# Fitting an antibody to a TfoX N-terminal domain

How does an antibody grip a surface that is both oily and positively charged? This site on a bacterial TfoX N-terminal domain-containing protein mixes methionines and phenylalanines with lysines and arginines, so a binder must cover nonpolar side chains without stranding their charged neighbors.

Target sequence: MPYDPHLADLMRDALKRRKGISEKKMFGGFCWMLNGNMLCGVEVGRFMFRVGKDLEAEALTRPGAVVIDFNGRRMGGMVWVEADACIETGLKDWISFAAQFAGSLPPK

Starting antibody Fv: VH: QVQLVESGGGVVQPGRSLRLSCAASGFDFFQYFMHWVRQAPGKGLEWVALIWLGGGNTYYSDSVKGRFTISRDNSKNTLYLQLKSLRPDDTAVYYCVGGEFLNASDGLPHWGQGTLVTVSS VL: DIQMTQSPSSLSASIGDRVTITCRASRHISDNLNWYQHKPGRAPKLLIYEASSLRAGVPSRFSGSGSGTDFTFTISSLQPEDFATYYCQQTWDEHVAFGGGTKVDIK

Modelled complex:
Amino acid sequence: MPYDPHLADLMRDALKRRKGISEKKMFGGFCWMLNGNMLCGVEVGRFMFRVGKDLEAEALTRPGAVVIDFNGRRMGGMVWVEADACIETGLKDWISFAAQFAGSLPPK
Amino acid sequence: QVQLVESGGGVVQPGRSLRLSCAASGFDFFQYFMHWVRQAPGKGLEWVALIWLGGGNTYYSDSVKGRFTISRDNSKNTLYLQLKSLRPDDTAVYYCVGGEFLNASDGLPHWGQGTLVTVSS
Amino acid sequence: DIQMTQSPSSLSASIGDRVTITCRASRHISDNLNWYQHKPGRAPKLLIYEASSLRAGVPSRFSGSGSGTDFTFTISSLQPEDFATYYCQQTWDEHVAFGGGTKVDIK
Repeated sequence: MPYDPHLADLMRDALKRRKGISEKKMFGGFCWMLNGNMLCGVEVGRFMFRVGKDLEAEALTRPGAVVIDFNGRRMGGMVWVEADACIETGLKDWISFAAQFAGSLPPK
Repeated sequence: QVQLVESGGGVVQPGRSLRLSCAASGFDFFQYFMHWVRQAPGKGLEWVALIWLGGGNTYYSDSVKGRFTISRDNSKNTLYLQLKSLRPDDTAVYYCVGGEFLNASDGLPHWGQGTLVTVSS
Repeated sequence: DIQMTQSPSSLSASIGDRVTITCRASRHISDNLNWYQHKPGRAPKLLIYEASSLRAGVPSRFSGSGSGTDFTFTISSLQPEDFATYYCQQTWDEHVAFGGGTKVDIK
């Protein structure tokens, strides 16, 4: 299973009052769009947040945040956040942080 | 401009193996989900396999699972399909197909021209 | 796995006709449904994504609708270049699936 359904439910609850959110299940994964631009996602045991390259360094100072690295190549502007750390520090705070970037993009 | 160029097709006997390659250019290959899709003569499109950005997550149709292996080398911008235990009904044109992760909801806009695999005795 | 049932498998039509093709998913797939045009000797071409969104550069006579399990693709006024085979495709789960295709021929 490429995502944790429990974590997806937590994200849905955290996003339920925010305007402009759409949910997309694709290729067995789940992500959420803000005005058509990717905002966040869920995997097994962790969340993904799109923070943009300018905010990446700040995001990585937060508990549980790590770079996204595939085959030795960093995916800039996005971070993994361990689910336990994210829930403990505030999932809505992470969403608001990521929305600074995604909310600044032109609507799709 | 996005280019996907398949190679490695040919005529092989049943039970043999073949490796297909797809050279990608004109985009950041790392940010793409990659697929193989095939079309047998006179038949419709059949999805074969999917590989995620880092190469760790792979998925296969039931018709090829256990016989085919999808892989990617992001340092070489190349997608691969290893075909083992080939059967006559694996005869098809094989397409390399890509869609960008951040725009995955936009469908699969990038297709190669295909490479023909013929399995016959 | 999610099965995609596309109908009809073929149809004959004249230039100017309205053409309608349907696609049914065996499970709910929200709007994760794409439509492709495929002509012999060419790569398939994406026309419609997310059930109803027209890809840039695709003529407005093409349209799509539906959500959940039932989807419709329409060509409002068939043109000579539209004779082709059309496919729906779901991308809801990791086991991607195409419909069986609909061949649109000259009447």

All structures and binding outcomes here come from computer prediction, not from measurement. Numbering runs sequentially along each chain, without a standard antibody scheme. Each variant is built on, and compared with, the best design so far, called the template.

At the start, both antibody chains surround target Phe27. The heavy-chain loop CDR-H3 lies on a methionine patch, while CDR-H1 meets the target loop from Phe70 to Met75.

## CDR-H1 and the methionine patch

Q: Heavy-chain Phe30 rests on target Phe70, Arg73 and Met75, while heavy-chain Gly99 has no steady contact. Suppose we introduce Phe30 to Ile and Gly99 to Thr. What happens to binding?

A: It is predicted to improve, and this variant becomes the template. The isoleucine keeps target Phe70 and Arg73, and the threonine grazes target Phe27. Either substitution could be responsible.

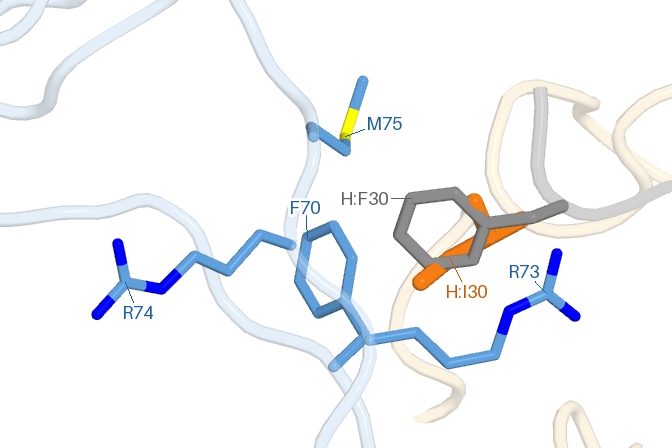
Heavy-chain Phe30 to Ile beside target Phe70, Arg73 and Met75, with the old side chain gray, the new one orange and target residues blue. The close-ups each come from a single predicted structure, whose polar contacts are dashed; the description keeps to bonds found in a majority of the models.

Q: Light-chain Asn32 hydrogen-bonds to the backbone of target Lys25, and heavy-chain Thr99 grazes target Phe27. Do Asn32 to Ile and Thr99 to Val make a better or a worse binder?

A: Neither; predicted binding stays comparable, and the template stands. The valine sits more firmly on target Phe27, but the isoleucine gives up the hydrogen bond. The effects may cancel, or both may be small.

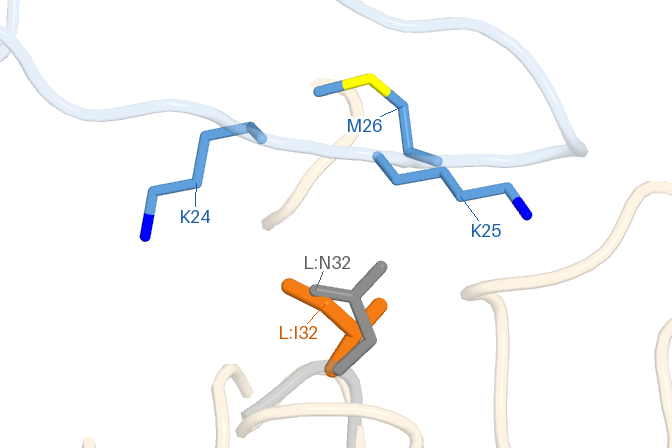
Light-chain Asn32 to Ile beside target Lys24, Lys25 and Met26.

Q: Heavy-chain Gln31 touches target Met75, heavy-chain Phe101 covers target Met38, Met48 and Met78, and heavy-chain Leu102 meets target Met38 and Arg50. Are Gln31 to Glu, Phe101 to Leu and Leu102 to Arg, together with light-chain Asn32 to Ile at the target Lys25 backbone, a good idea?

A: Yes, predicted affinity rises, and all four carry forward. The glutamate keeps target Met75, the leucine trades target Met78 for Met75, and the isoleucine again loses the hydrogen bond. The arginine lies against target Met78 and Arg50, where its long stem may offset the like charge. No substitution can be credited alone.

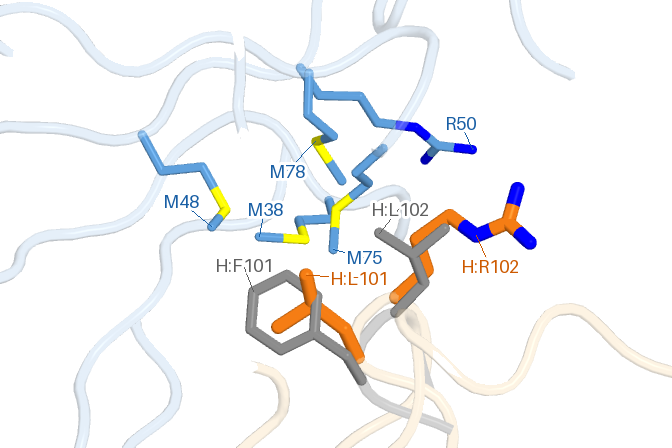
Heavy-chain Leu102 to Arg and Phe101 to Leu among target Met38, Met48, Arg50, Met75 and Met78.

Q: Heavy-chain Gly54 only brushes target Phe70 and Asn71, and heavy-chain Arg102 leans on target Arg50 and Met78. What is the expected effect of Gly54 to Leu with Arg102 to Leu?

A: They are expected to diminish binding greatly. The leucine replacing glycine reaches target Ile68, Phe70 and Trp80, and the other returns to target Met38 and Arg50. However, light-chain Asp31 loses its salt bridge to target Lys24. Earlier templates had heavy-chain Leu102, so bulk at position 54 is the likelier cause.

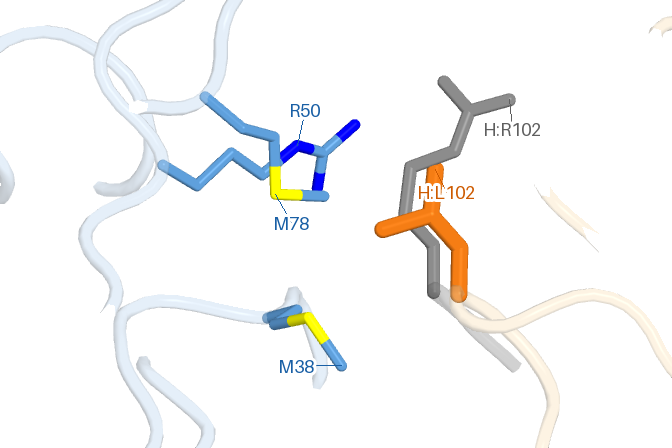
Heavy-chain Arg102 to Leu beside target Met38, Arg50 and Met78.

Q: Heavy-chain Asn57 grazes target Pro2, heavy-chain Leu101 and Arg102 cover the methionine patch and target Arg50, and light-chain Thr91 holds target Phe27 through packing and a backbone hydrogen bond. Would a variant with Asn57 to Val, Leu101 to Val, Arg102 to Asp and Thr91 to Met beat the template?

A: No, it is predicted to fall far short. No reliable bound arrangement emerges, so contacts cannot identify the cause. Offering target Arg50 an opposite charge does not rescue this combination.

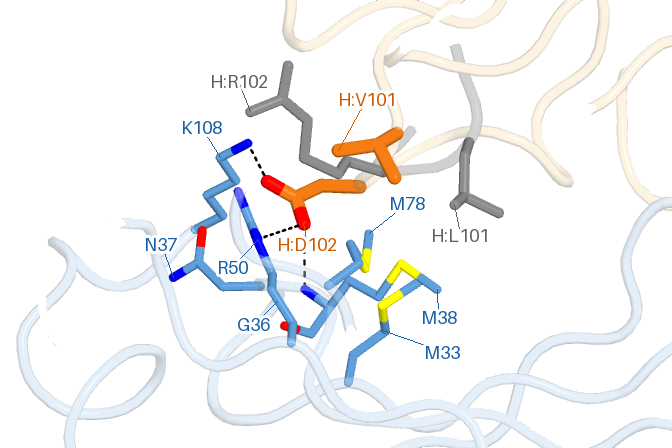
Heavy-chain Arg102 to Asp and Leu101 to Val near target Met38, Arg50 and Met78.

## CDR-H2, CDR-L3 and their neighbors

Q: Heavy-chain Ile30 now touches target Arg73 and Met75, and heavy-chain Leu53 touches target Phe70. Suppose we make Ile30 to Leu and Leu53 to Phe. What follows?

A: Little change is predicted, so the template stays. The leucine adds target Phe70 and Arg74, and the phenylalanine adds target Met48 and Met75. This region seems to accept different nonpolar shapes without rewarding the extra contact.

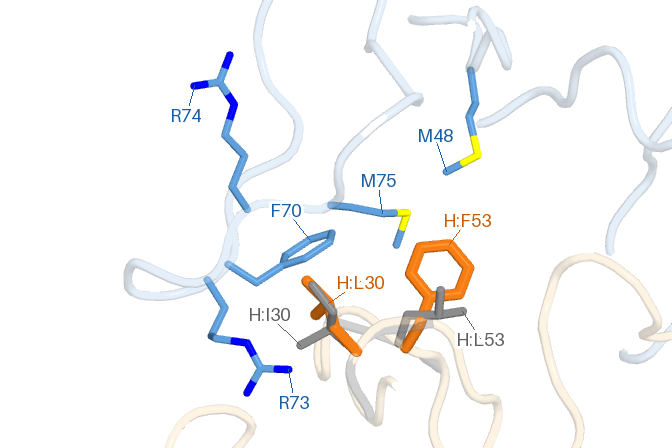
Heavy-chain Ile30 to Leu and Leu53 to Phe near target Met48, Phe70, Arg73 and Met75.

Q: Light-chain Trp92 lies on target Lys25, and its backbone hydrogen-bonds to that of target Gly28. Does Trp92 to Ala make a better or a worse binder?

A: Neither; the two are comparable in the prediction, and the tryptophan stays. Alanine loses the lysine contact but makes backbone hydrogen bonds to target Phe27 and Gly28. The main chain probably matters more here than the ring.

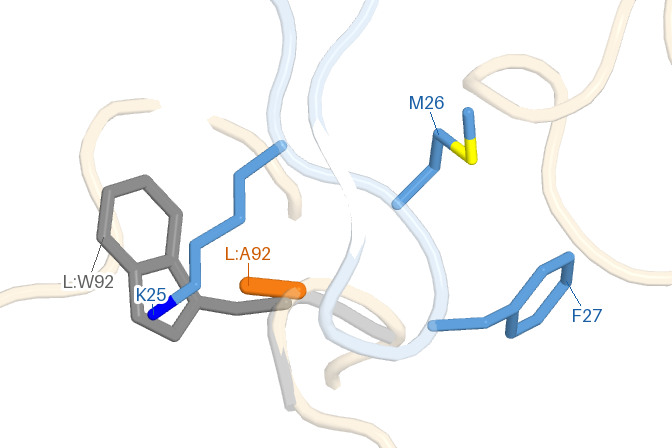
Light-chain Trp92 to Ala beside target Lys25, Met26 and Phe27.

Q: Heavy-chain Leu53 meets target Phe70, and heavy-chain Leu101 meets target Met38, Met48 and Met75. Leu53 to Arg with Leu101 to Met: good idea or bad?

A: Bad idea; predicted binding drops sharply. The arginine leaves target Phe70 for Met75 and a salt bridge with Glu43, while the methionine keeps the patch and adds target Met78. Placing a charge among oily residues may cost more than the bridge repays, though neither substitution is isolated.

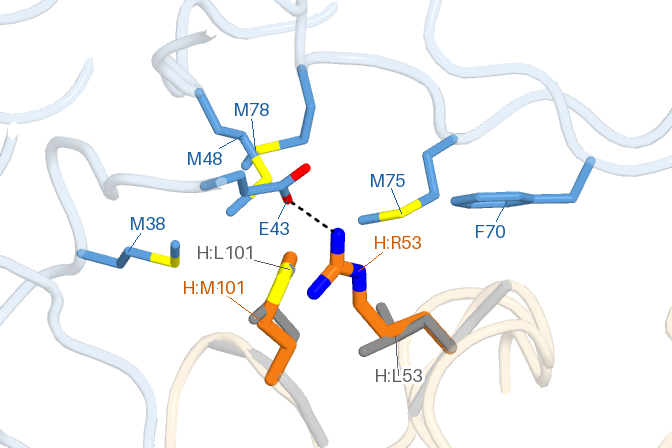
Heavy-chain Leu101 to Met and Leu53 to Arg near target Met38, Glu43, Met48, Phe70 and Met75.

Q: Heavy-chain Asp28 forms a salt bridge with target Arg73, and heavy-chain Gly54 brushes target Phe70 and Asn71. What should we expect from Asp28 to Trp with Gly54 to His?

A: Much weaker binding is expected. The histidine contacts target Phe70 and hydrogen-bonds to target Glu43, but the tryptophan cannot replace the salt bridge. Light-chain Asp31 again releases target Lys24. Lost charge pairing, a bulkier CDR-H2, or both may be responsible.

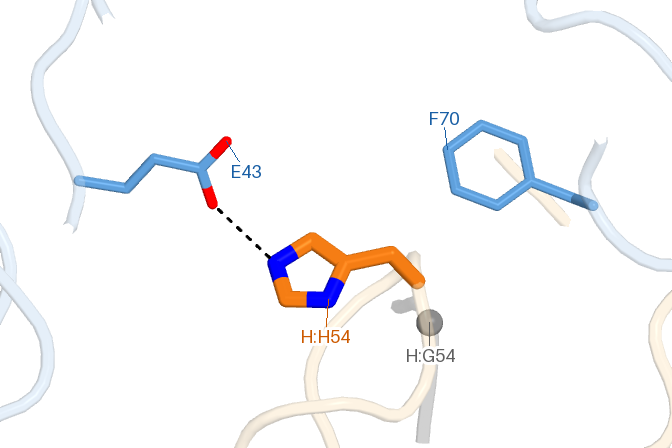
Heavy-chain Gly54 to His beside target Glu43 and Phe70.

## Around the target's two phenylalanine loops

Q: Heavy-chain Ile30 sits against target Arg73 and Met75. Would an Ile30 to Gln variant beat the template?

A: No, it is predicted to fall well short. Glutamine keeps target Arg73 and hydrogen-bonds to the target Arg74 backbone, but leaves Met75. More distant contacts with target Lys24 and Lys108 are also lost. A flexible amide may offer too little firm packing to steady the antibody.

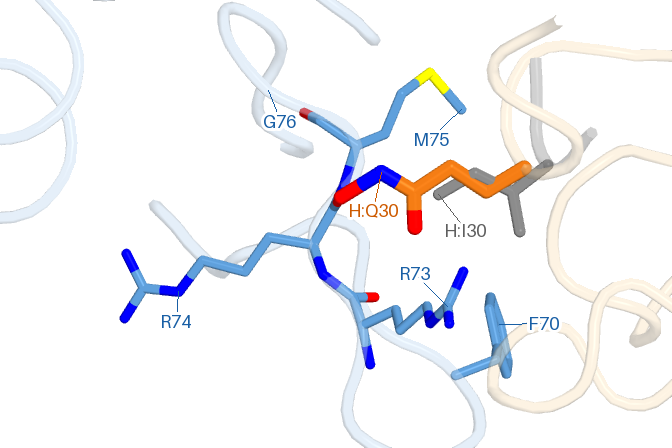
Heavy-chain Ile30 to Gln beside target Phe70, Arg73, Arg74 and Met75.

Q: Heavy-chain Phe33 presses on target Phe27, and heavy-chain Leu101 on target Met38, Met48 and Met75. Suppose we introduce Phe33 to Ile and Leu101 to Glu. What happens?

A: Predicted binding weakens greatly, with no dependable model of the complex. Removing an aromatic partner and burying a carboxylate among methionines are both plausible causes.

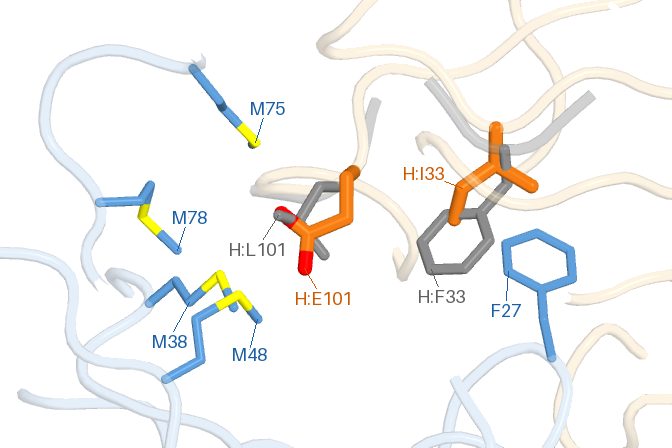
Heavy-chain Leu101 to Glu and Phe33 to Ile near target Phe27, Met38, Met48 and Met75.

Q: Heavy-chain Asp28 pairs with target Arg73, and light-chain Glu94 lies against target Gly28. Do Asp28 to Ile and Glu94 to Ile give a better or a worse binder?

A: A much worse one in the prediction, which cannot place the antibody with confidence. Removing two negative charges may weaken attraction to this basic site.

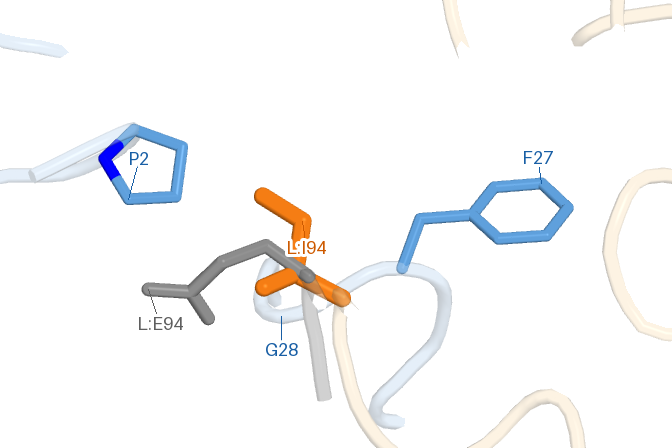
Light-chain Glu94 to Ile near target Pro2, Phe27 and Gly28.

## CDR-H3 and the surrounding loops

Q: Heavy-chain Asp106 makes no lasting contact with the target. Is Asp106 to Glu a good idea or a bad one?

A: A good one; computed affinity rises, and this variant becomes the template. The glutamate has no lasting contact either, so the contacts leave this gain unexplained.

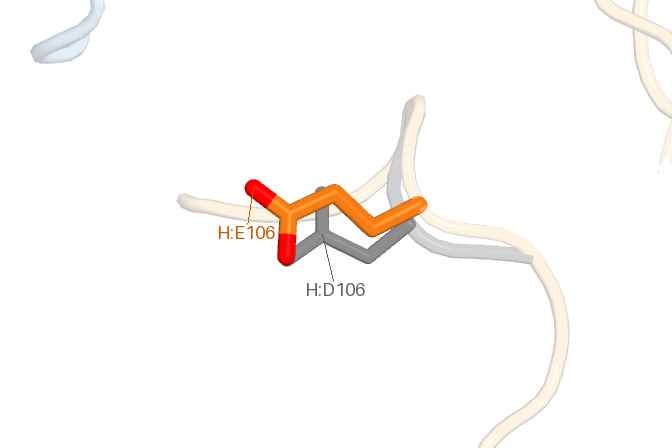
Heavy-chain Asp106 to Glu, with no target residue near enough to be drawn.

Q: Heavy-chain Leu101 now covers target Met38 and Met48, while light-chain Asp93 skims target Phe27 and Gly28. What is the expected effect of Leu101 to Asn with Asp93 to Glu?

A: They are expected to reduce binding sharply. The glutamate skims the same residues, but the asparagine hardly reaches the methionines. Lost nonpolar packing is the likelier explanation.

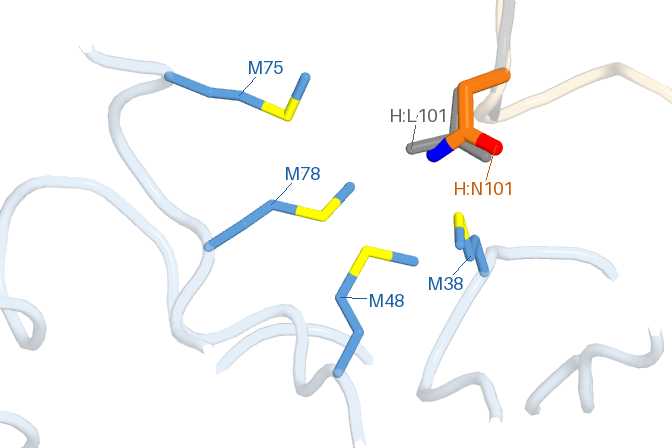
Heavy-chain Leu101 to Asn among target Met38, Met48, Met75 and Met78.

Q: Heavy-chain Asp28 now only grazes target Arg73, and heavy-chain Asn103 hydrogen-bonds to target Lys108. Would Asp28 to Ser with Asn103 to Leu beat the template?

A: No, it is predicted to fall short. The serine has no steady contact, and the leucine merely brushes the lysine. Both basic residues lose a polar partner, which may explain the decline.

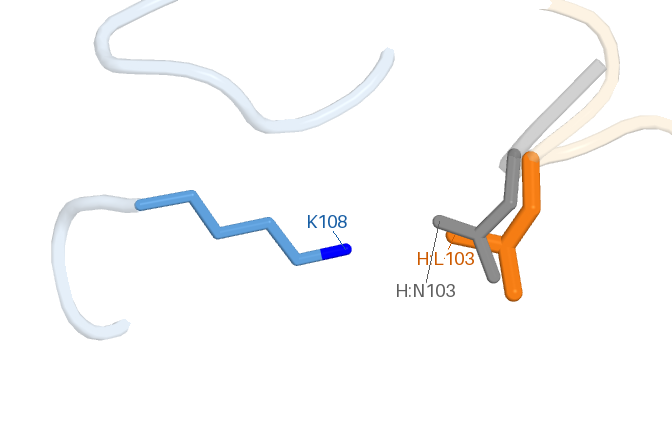
Heavy-chain Asn103 to Leu beside target Lys108.

Q: Heavy-chain Ile30 touches target Arg73 and Met75, and heavy-chain Trp52 touches target Pro2 and Gly29. Suppose we make Ile30 to His and Trp52 to Phe. What follows?

A: Binding is predicted to improve, and both enter the template. Histidine hydrogen-bonds to the target Arg74 backbone, as glutamine does, but also packs against target Phe70 and Arg73; its rigid ring may make the difference. The phenylalanine keeps target Pro2 and reaches Phe27, and heavy-chain Glu106 now forms a salt bridge with target Lys108. Either substitution could drive the gain.

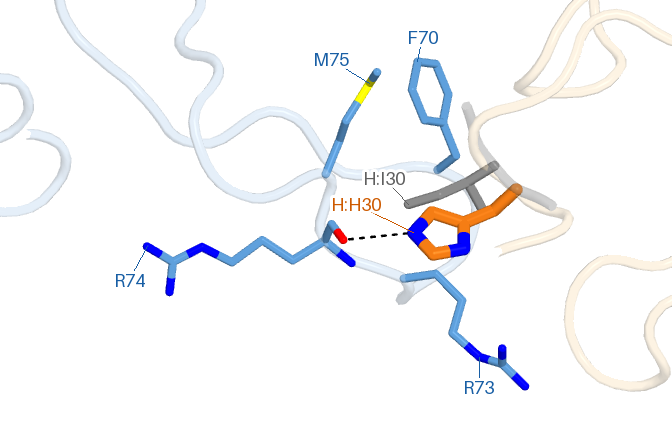
Heavy-chain Ile30 to His beside target Phe70, Arg73, Arg74 and Met75.

Q: Heavy-chain Phe52 meets target Pro2 and Phe27, heavy-chain Gly54 brushes target Phe70 and Asn71, heavy-chain Glu106 pairs with target Lys108, and light-chain Glu94 touches target Phe27. Do Phe52 to Leu, Gly54 to His, Glu106 to Trp and Glu94 to Ile make a better or a worse binder?

A: A far worse one is predicted, with no trustworthy bound structure. The cause cannot be separated out, although the substitutions at heavy-chain 54 and light-chain 94 each appear in another much weaker variant.

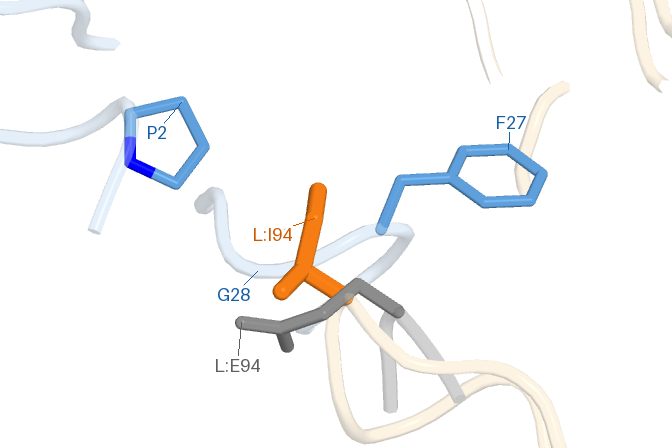
Light-chain Glu94 to Ile near target Pro2, Phe27 and Gly28.

## What this target wants

The best design is the template carrying heavy-chain His30, Glu31, Phe52, Thr99, Leu101, Arg102 and Glu106, with light-chain Ile32. Its interface is confidently modelled, and its predicted binding is far better than at the start.

Final sequence: VH: QVQLVESGGGVVQPGRSLRLSCAASGFDFHEYFMHWVRQAPGKGLEWVALIFLGGGNTYYSDSVKGRFTISRDNSKNTLYLQLKSLRPDDTAVYYCVGTELRNASEGLPHWGQGTLVTVSS VL: DIQMTQSPSSLSASIGDRVTITCRASRHISDILNWYQHKPGRAPKLLIYEASSLRAGVPSRFSGSGSGTDFTFTISSLQPEDFATYYCQQTWDEHVAFGGGTKVDIK

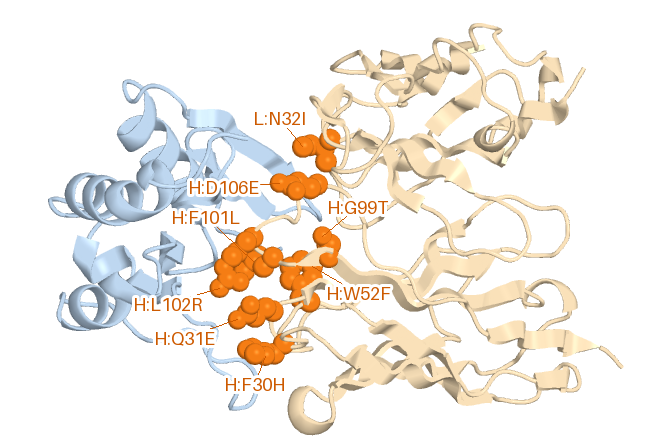
The final complex, with the target pale blue, the binder pale orange and side chains that differ from the start as orange spheres.

The predictions favor enclosing target Phe27 with aromatic and aliphatic surfaces, including heavy-chain Phe33, His35, Leu50 and Phe52 and light-chain Val96. Light-chain positions 91 and 92 add backbone hydrogen bonds, and the large ring at 92 appears dispensable.

At the methionine patch they favor leucine at heavy-chain 101, with arginine accommodated beside it despite target Arg50. Along the target's Phe70 loop, heavy-chain 53 suits a nonpolar side chain, and heavy-chain 30 suits either a nonpolar one or a histidine that both packs and hydrogen-bonds. The lysines call for acidic or polar partners: light-chain Asp31 and Glu50 for target Lys24, and heavy-chain Asn103 and Glu106 for target Lys108.

The predictions argue against glutamine at heavy-chain 30. Less certainly, since these substitutions come in combinations, they disfavor bulk at heavy-chain Gly54, arginine at heavy-chain 53, polar or charged residues at heavy-chain 101, and removing the acids at heavy-chain 28 and light-chain 94.